Scientist: A tryptophan sits on a strand of our target, a pyridoxamine 5'-phosphate oxidase N-terminal domain-containing protein from Chloroflexota.

The target sequence is: MIFLSKEKHAVGKYMPTEKKYSYQELRQIAEKFLINHKLGVLATGRKNGTAQQSLVSYTYDGSDVLITASESTAKIKNIRKNPGVSFAVWKDETCVVVYGEAKLLQGKNAENYLGHALNPGLQPGERTLIVLKPTTWRWARITG

The starting minibinder is: MSNFADLTPEEREELRSALASSARQIAEMLRNDPNMSPEIRRELEEQHRSAMRMLERLEEEARQ

Structure prediction before any mutation:
């Protein structure tokens, strides 16, 4: 997500926006925040419309959020049926949420995409790489 | 950007649910891994505290 003029707002609402930052400045702040953290929550959609949330380790490579998970987990099953996801990272009083679609890569395709071995502690061939491309970025401060 | 007031009710509930689920999962990890490195334990403890503070703030704003 790069531009106000180009895309729908994060949840389809007209927003009275805080005007002290441009969208590009907010995007850069949020991207730096993702680069500097290691844990976040991935939300995937179940068939019944409820969300399934998982605490996951991730890497942000400047374009995509990358998460490794076992093929048998609920998050992988949900993504195969509904690729729309959200991902939240927080620290202290700051929270970044991204919305986007996830792709799933396995085996050599996942390792080729990463340029290295999959997450330590997972066995080869049972791991699936989740590649989340953010399309909508939200940044919030949670202060009194 | 601004506080929780700029999130829709649906987005706010989604964030609350994610934070609550994460706090429970972190507590489980801290309890169930006796061999966890001190560095990872510290990171998880910090994340847990942050999630609990955010949950408290979200609940306070919901009462207003």
């Amino acid at each position: 997500m790069i531009f106000l003029s180009k895309e729908k707002h994060a949840v389809g609402k007209y927003m009275p926006t805080e005007k002290k930052y441009s969208y590009q400045e907010l995007r850069q702040i949020a991207e730096k925040f993702l680069i500097n953290h290691k844990l976040g929550v991935l939300a995937t959609g179940r068939k019944n419309g409820t969300a399934q949330q998982s605490l996951v380790s991730y890497t942000y490579d400047g374009s995509d959020v990358l998460i490794t998970a076992s093929e048998s987990t609920a998050k992988i099953k949900n993504i195969r049926k509904n690729p729309g996801v959200s991902f939240a990272v927080w620290k202290d009083e700051t929270c970044v949420v991204v919305y986007g679609e996830a792709k799933l890569l396995q085996g050599k395709n996942a390792e080729n995409y990463l340029g290295h071995a999959l997450n330590p502690g997972l066995q080869p061939g049972e791991r699936t790489l989740i590649v989340l491309k953010p399309t909508t970025w939200r940044w919030a401060r949670i202060t009194g | 950007m601004s506080n929780f007031a700029d999130l829709t009710p649906e987005e706010r509930e989604e964030l609350r649910s994610a934070l609550a689920s994460s706090a429970r999962q972190i507590a489980e990890m801290l309890r169930n891994d006796p061999n966890m490195s001190p560095e990872i334990r510290r990171e998880l403890e910090e994340q847990h505290r942050s999630a609990m503070r955010m949950l408290e703030r979200l609940e306070e704003e919901a009462r207003q």

Colleague: That tryptophan is the target's W90. Every structure and binding effect here comes from computation, not measurement. Each variant makes swaps in the incumbent, the best binder so far, beginning with a design that has no reliable pose.

Scientist: Does M54Q leave the binder's affinity intact?

Colleague: No, predicted affinity drops. The swap puts a polar amide in helix 2, but neither version docks convincingly, so contacts cannot explain the loss.

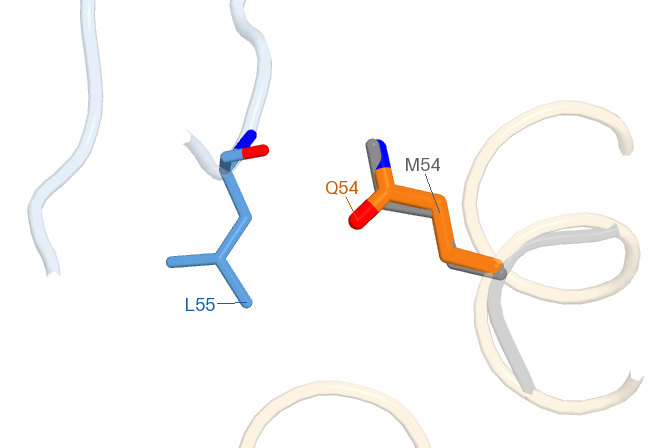
M54Q near target L55, with the old binder laid onto the new pose, the old side chain gray, the new one orange and the target blue. In every panel, a dashed line is a polar contact in that particular model; the discussion ignores those that don't recur across predictions.

Scientist: Does A18E weaken or strengthen the association?

Colleague: It weakens it, in the prediction. Helix 1 gains a charge, but there is still no dependable pose to interpret. The starting design stays.

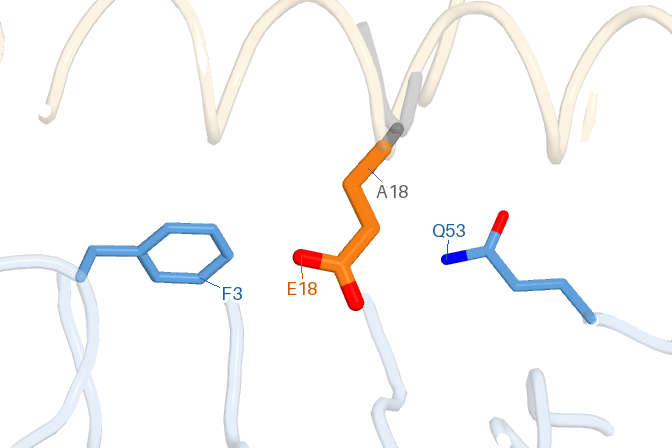
A18E near target F3 and Q53, with the old binder laid onto the new pose.

Scientist: Which direction does binding move with N3E?

Colleague: Sharply upward in the model, making this the incumbent. A credible pose appears, with the backbone of binder loop residue E3 hydrogen-bonding to target R138. That bond doesn't explain why the glutamate side chain helps.

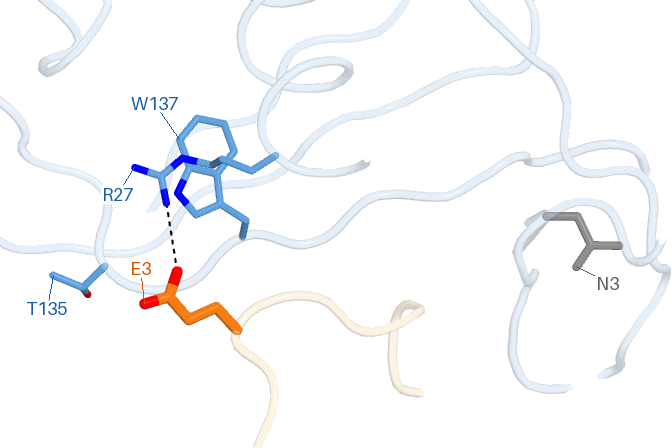
N3E near target R27, T135 and W137, with the old binder laid onto the new pose.

Scientist: Quick question: does L7F/M54L make it bind better?

Colleague: Yes, predicted binding goes up, and both swaps carry forward. In the binder's loop, F7 keeps leucine's contacts with target V97 and R138 and trades A140 for W139. Binder L54 stays against target W90 and C95 but leaves E93 and I142.

The pose shifts too. Binder F4 moves from target Y23 and L26 to A140, binder E3 forms a salt bridge with target R141, and binder D6 takes over the backbone bond to target R138. The new side chains may fit the strands better, but neither can be credited alone.

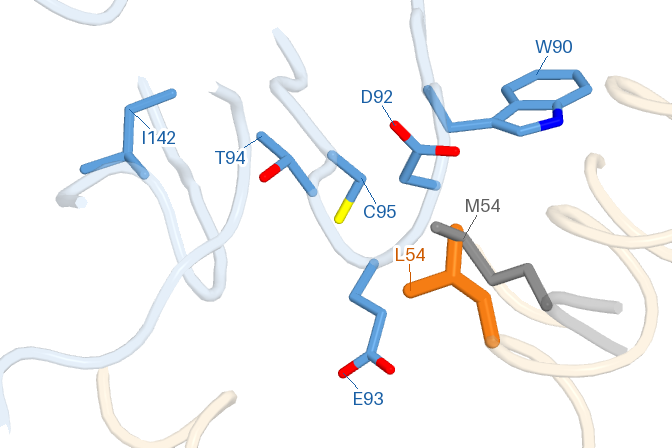
M54L with target W90, E93, C95 and I142.

Scientist: Does affinity survive S22N/E46R?

Colleague: No, it is predicted to fall steeply, and the pose becomes uncertain. In the incumbent, S22 of helix 1 rests against target W90, and E46 of helix 2 pairs with target K91. Crowding the tryptophan or reversing the charge could be responsible.

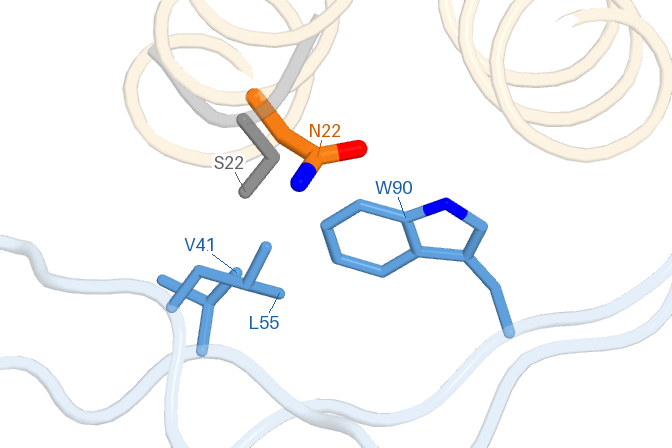
S22N with target V41, L55 and W90.

Scientist: Does Q47M weaken or strengthen binding?

Colleague: Neither, as modelled, so the incumbent stays. In helix 2, methionine keeps the contact with target W90 and the bond to it from the binder's backbone. It reaches target L39 but loses glutamine's hydrogen bond to the W90 backbone, perhaps an even trade. Binder E14 also loses its bond to target S86.

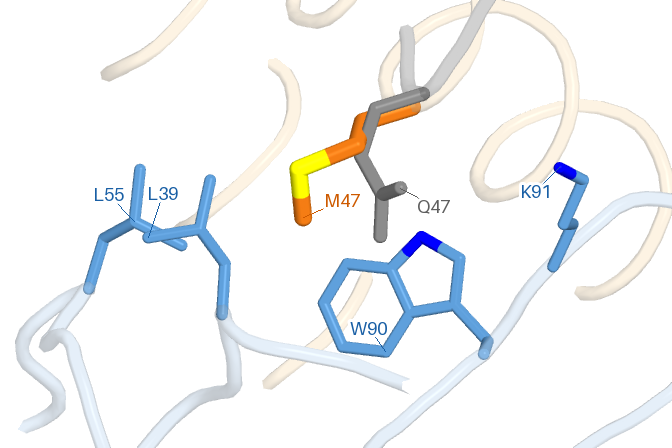
Q47M with target L39, L55, W90 and K91.

Scientist: Which way does binding go with F7T?

Colleague: Far downward in the prediction, with no trustworthy pose left. The binder's phenylalanine lies against target V97, R138 and W139, and threonine is probably too small and polar to cover that patch.

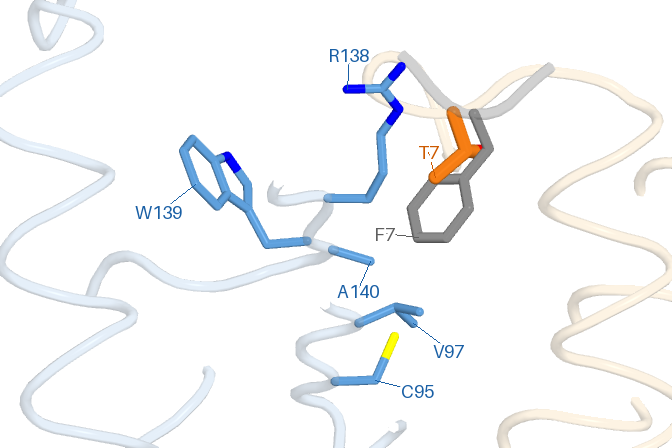
F7T near target V97, R138 and W139, with the variant laid onto the earlier pose.

Scientist: Does Q47L improve binding?

Colleague: Yes, computed binding rises, and this becomes the incumbent. Leucine gives up glutamine's side-chain hydrogen bond, keeps the backbone bond to target W90, and nestles against target L39 and W90. Methionine has the same partners without the gain, so leucine's branched, less flexible shape may be what matters.

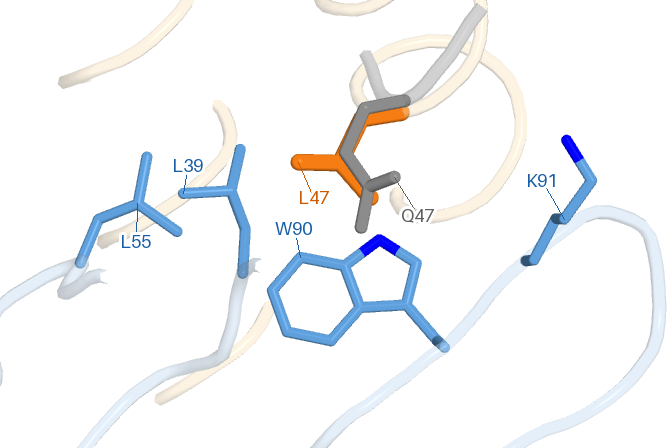
Q47L with target L39, L55, W90 and K91.

Scientist: Does D6Y/E11M leave affinity intact?

Colleague: Yes, predicted affinity holds about level, and neither swap is kept. Binder Y6 retains the backbone bond to target R138, which needs no particular side chain. In helix 1, M11 still touches target Y99 and R138 but loses the salt bridge to the latter. New contacts from binder R53 and L54 to target E93 may compensate.

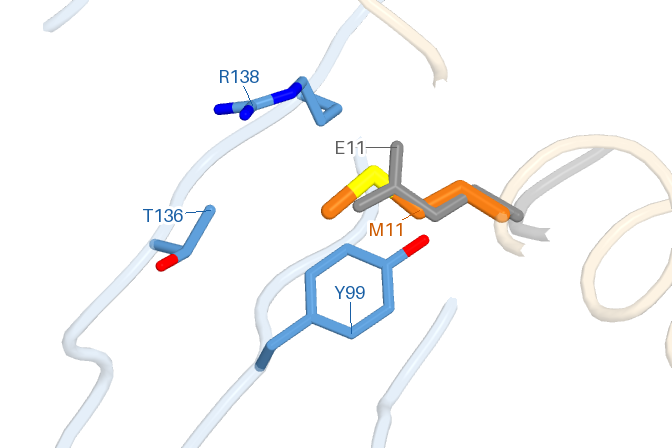
E11M with target Y99, T136 and R138.

Scientist: Is the association weaker or stronger with E14K/S17G?

Colleague: Weaker, by prediction. In helix 1, E14 grazes target Q53 and Y99, while lysine grazes only Q53. Glycine removes binder S17's hydrogen bond to target Q53 and may loosen the helix. Binder R57 also loses its bond to the target's E93 backbone, though some packing appears elsewhere. Either swap could be at fault.

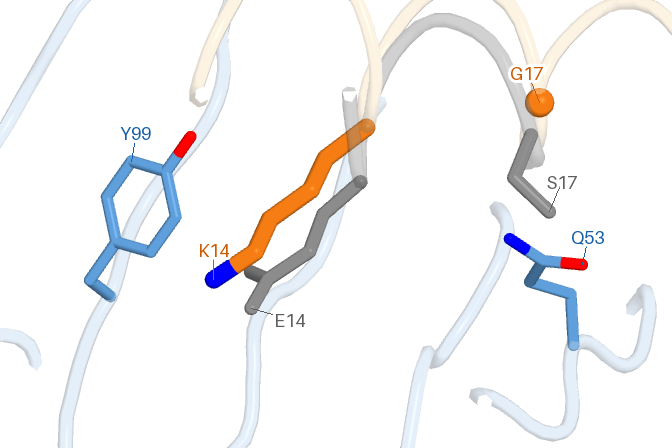
E14K/S17G with target Q53 and Y99.

Scientist: Where does binding move with E3P/E46R?

Colleague: Upward in the model, and both swaps join the incumbent. Binder P3 leans on target R141 in place of a salt bridge, while binder R46 loses the pairing with target K91 and finds no stable partner. Binder L15 gains target C95, and binder R57 loses its links to target E93.

The contacts don't readily explain a gain with fewer salt bridges, though proline may stiffen the loop. Since E46R is tolerated here, S22N looks the likelier cause of the earlier collapse, albeit in a different background.

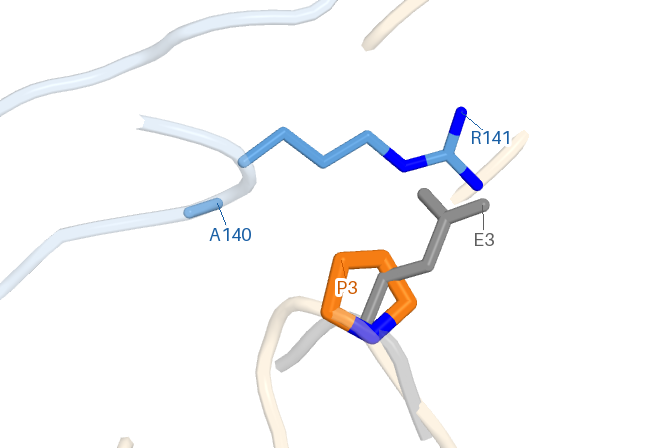
E3P near target A140 and R141, with the old binder laid onto the new pose.

Scientist: Quick question: does M1H/A18N bind better?

Colleague: No, it is predicted to bind far worse. Binder position 1 has no lasting target contact either way. Binder N18 keeps alanine's contact with target V41 and adds Q53, so the contacts leave the loss unexplained.

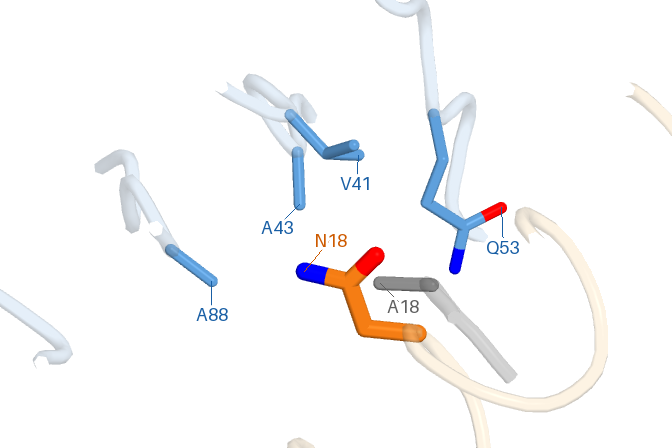
A18N with target V41, A43, Q53 and A88.

Scientist: Is affinity preserved with E14K/L44M?

Colleague: No, modelled affinity drops heavily. Binder position 14 shifts its glancing contact from target Y99 to Q53, and M44 in helix 2 meets target L39 more fully than leucine does. Binder Q25 loses its bond to the target's Q53 backbone. E14K recurs in losing variants, which is suggestive, but it isn't isolated.

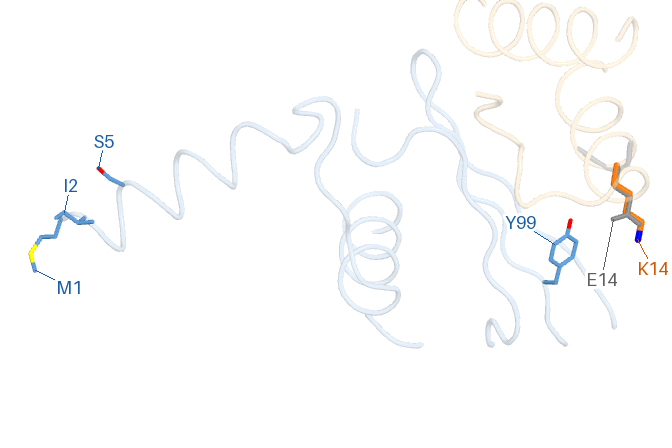
E14K with target M1, I2, S5 and Y99.

Scientist: Does E14M weaken or strengthen the association?

Colleague: It greatly weakens the predicted association. Methionine settles against target A51, whereas glutamate only brushes target Y99. Meanwhile, target Q53 loses its contact with binder S21 and its backbone bond with binder Q25. Despite touching so little, the glutamate may help position helix 1, perhaps through its charge.

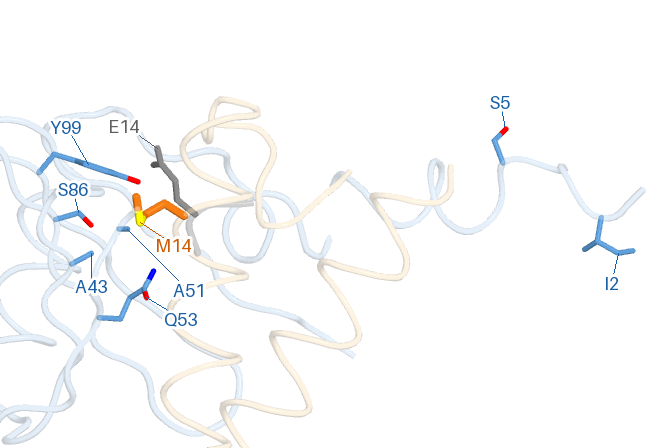
E14M with target A51, Q53, S86 and Y99.

Scientist: Which direction does binding move with A18N alone?

Colleague: Nowhere; the prediction stays about flat, and alanine remains. Asparagine keeps the contact with target V41 and adds a hydrogen bond to target Q53, which may just repay the cost of taking an amide out of water. The earlier paired loss therefore points to M1H or the combination.

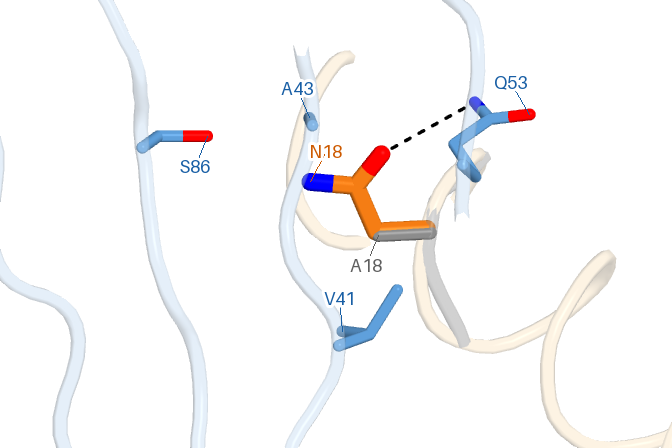
A18N with target V41, A43, Q53 and S86.

Scientist: Does E14S/Q25L make it bind better?

Colleague: No, computed binding is much worse. Binder S14 skims target S86 instead of Y99. In helix 1, Q25 hydrogen-bonds to the backbone of target Q53 and L55, which leucine's side chain cannot do; it merely grazes L55. Binder S21 gains a bond to target Q53 without rescuing the variant. Both swaps may contribute.

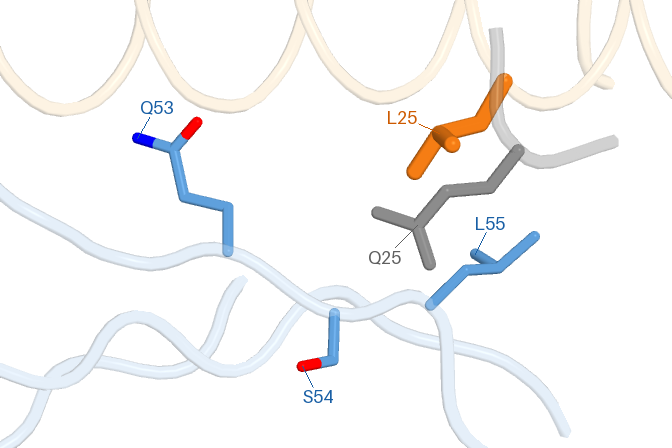
Q25L with target Q53, S54 and L55.

Scientist: Does P3H/E11D leave affinity intact?

Colleague: No, expected affinity drops. Binder H3 keeps proline's contact with target R141, adds A140 and E93, and bonds to the E93 backbone. Binder R57 regains its salt bridge to target E93. Binder D11 keeps target Y99 and the salt bridge to R138, but no longer lies along that arginine. Shorter reach or the loss of proline's rigidity may outweigh the added contacts.

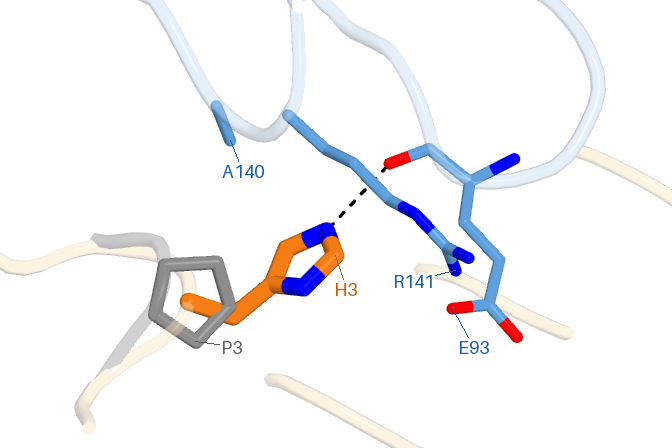
P3H with target E93, A140 and R141.

Scientist: Does S21A weaken or strengthen binding?

Colleague: Neither, in the prediction, so serine stays. Both side chains sit against target Q53 from helix 1, suggesting that the hydroxyl adds little.

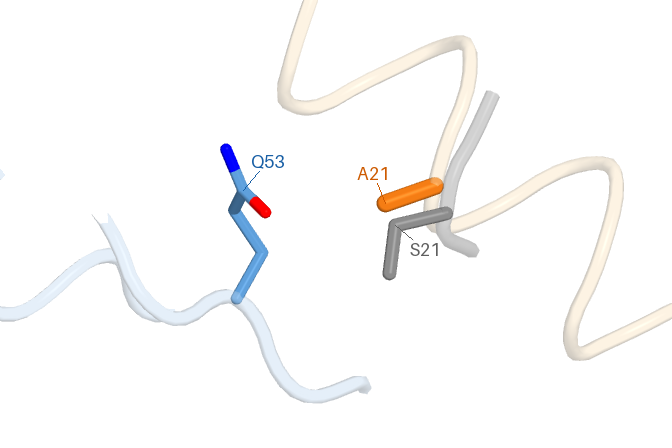
S21A with target Q53.

Scientist: Which design comes out best overall?

Colleague: The one carrying N3P/L7F/E46R/Q47L/M54L. It is predicted to bind far better than the start, with a confidently modelled interface.

Its sequence is: MSPFADFTPEEREELRSALASSARQIAEMLRNDPNMSPEIRRELERLHRSAMRLLERLEEEARQ

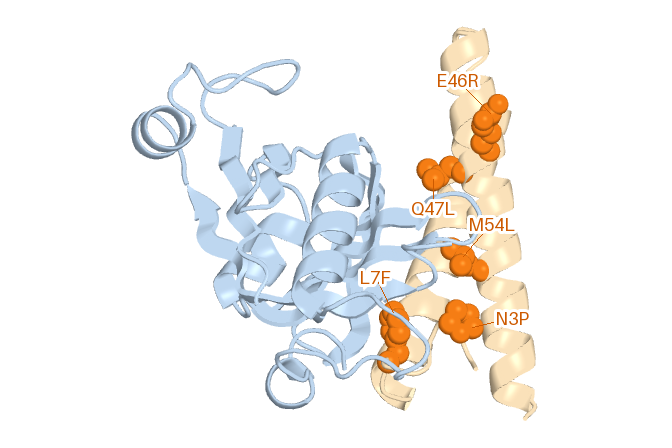
The whole final complex, with the target pale blue, the binder pale orange and the side chains that differ from the start as orange spheres.

Scientist: What does this target want from a binder?

Colleague: The predictions favor a largely nonpolar cradle for target W90, formed by binder L19, S22, L47, A51 and L54, with leucine preferred over methionine or glutamine at 47. They also favor a large hydrophobic residue, here binder F7, over target V97, R138 and W139. Nearby, binder E11 and the D6 backbone hold target R138, while binder P3 and F4 cover target R141 and A140.

Along helix 1, they favor glutamate at 14 and retaining the hydrogen bonds from binder S17 to target Q53 and from binder Q25 to the target's backbone, although S17 and Q25 change only in paired swaps. Binder position 18 accepts alanine or asparagine, and 21 serine or alanine. The predictions argue against a small polar residue at binder position 7, against replacing E14 and, less certainly, against enlarging S22 or changing M1. They also caution against judging a swap by the contacts it adds, or treating a residue as dispensable because it touches the target lightly.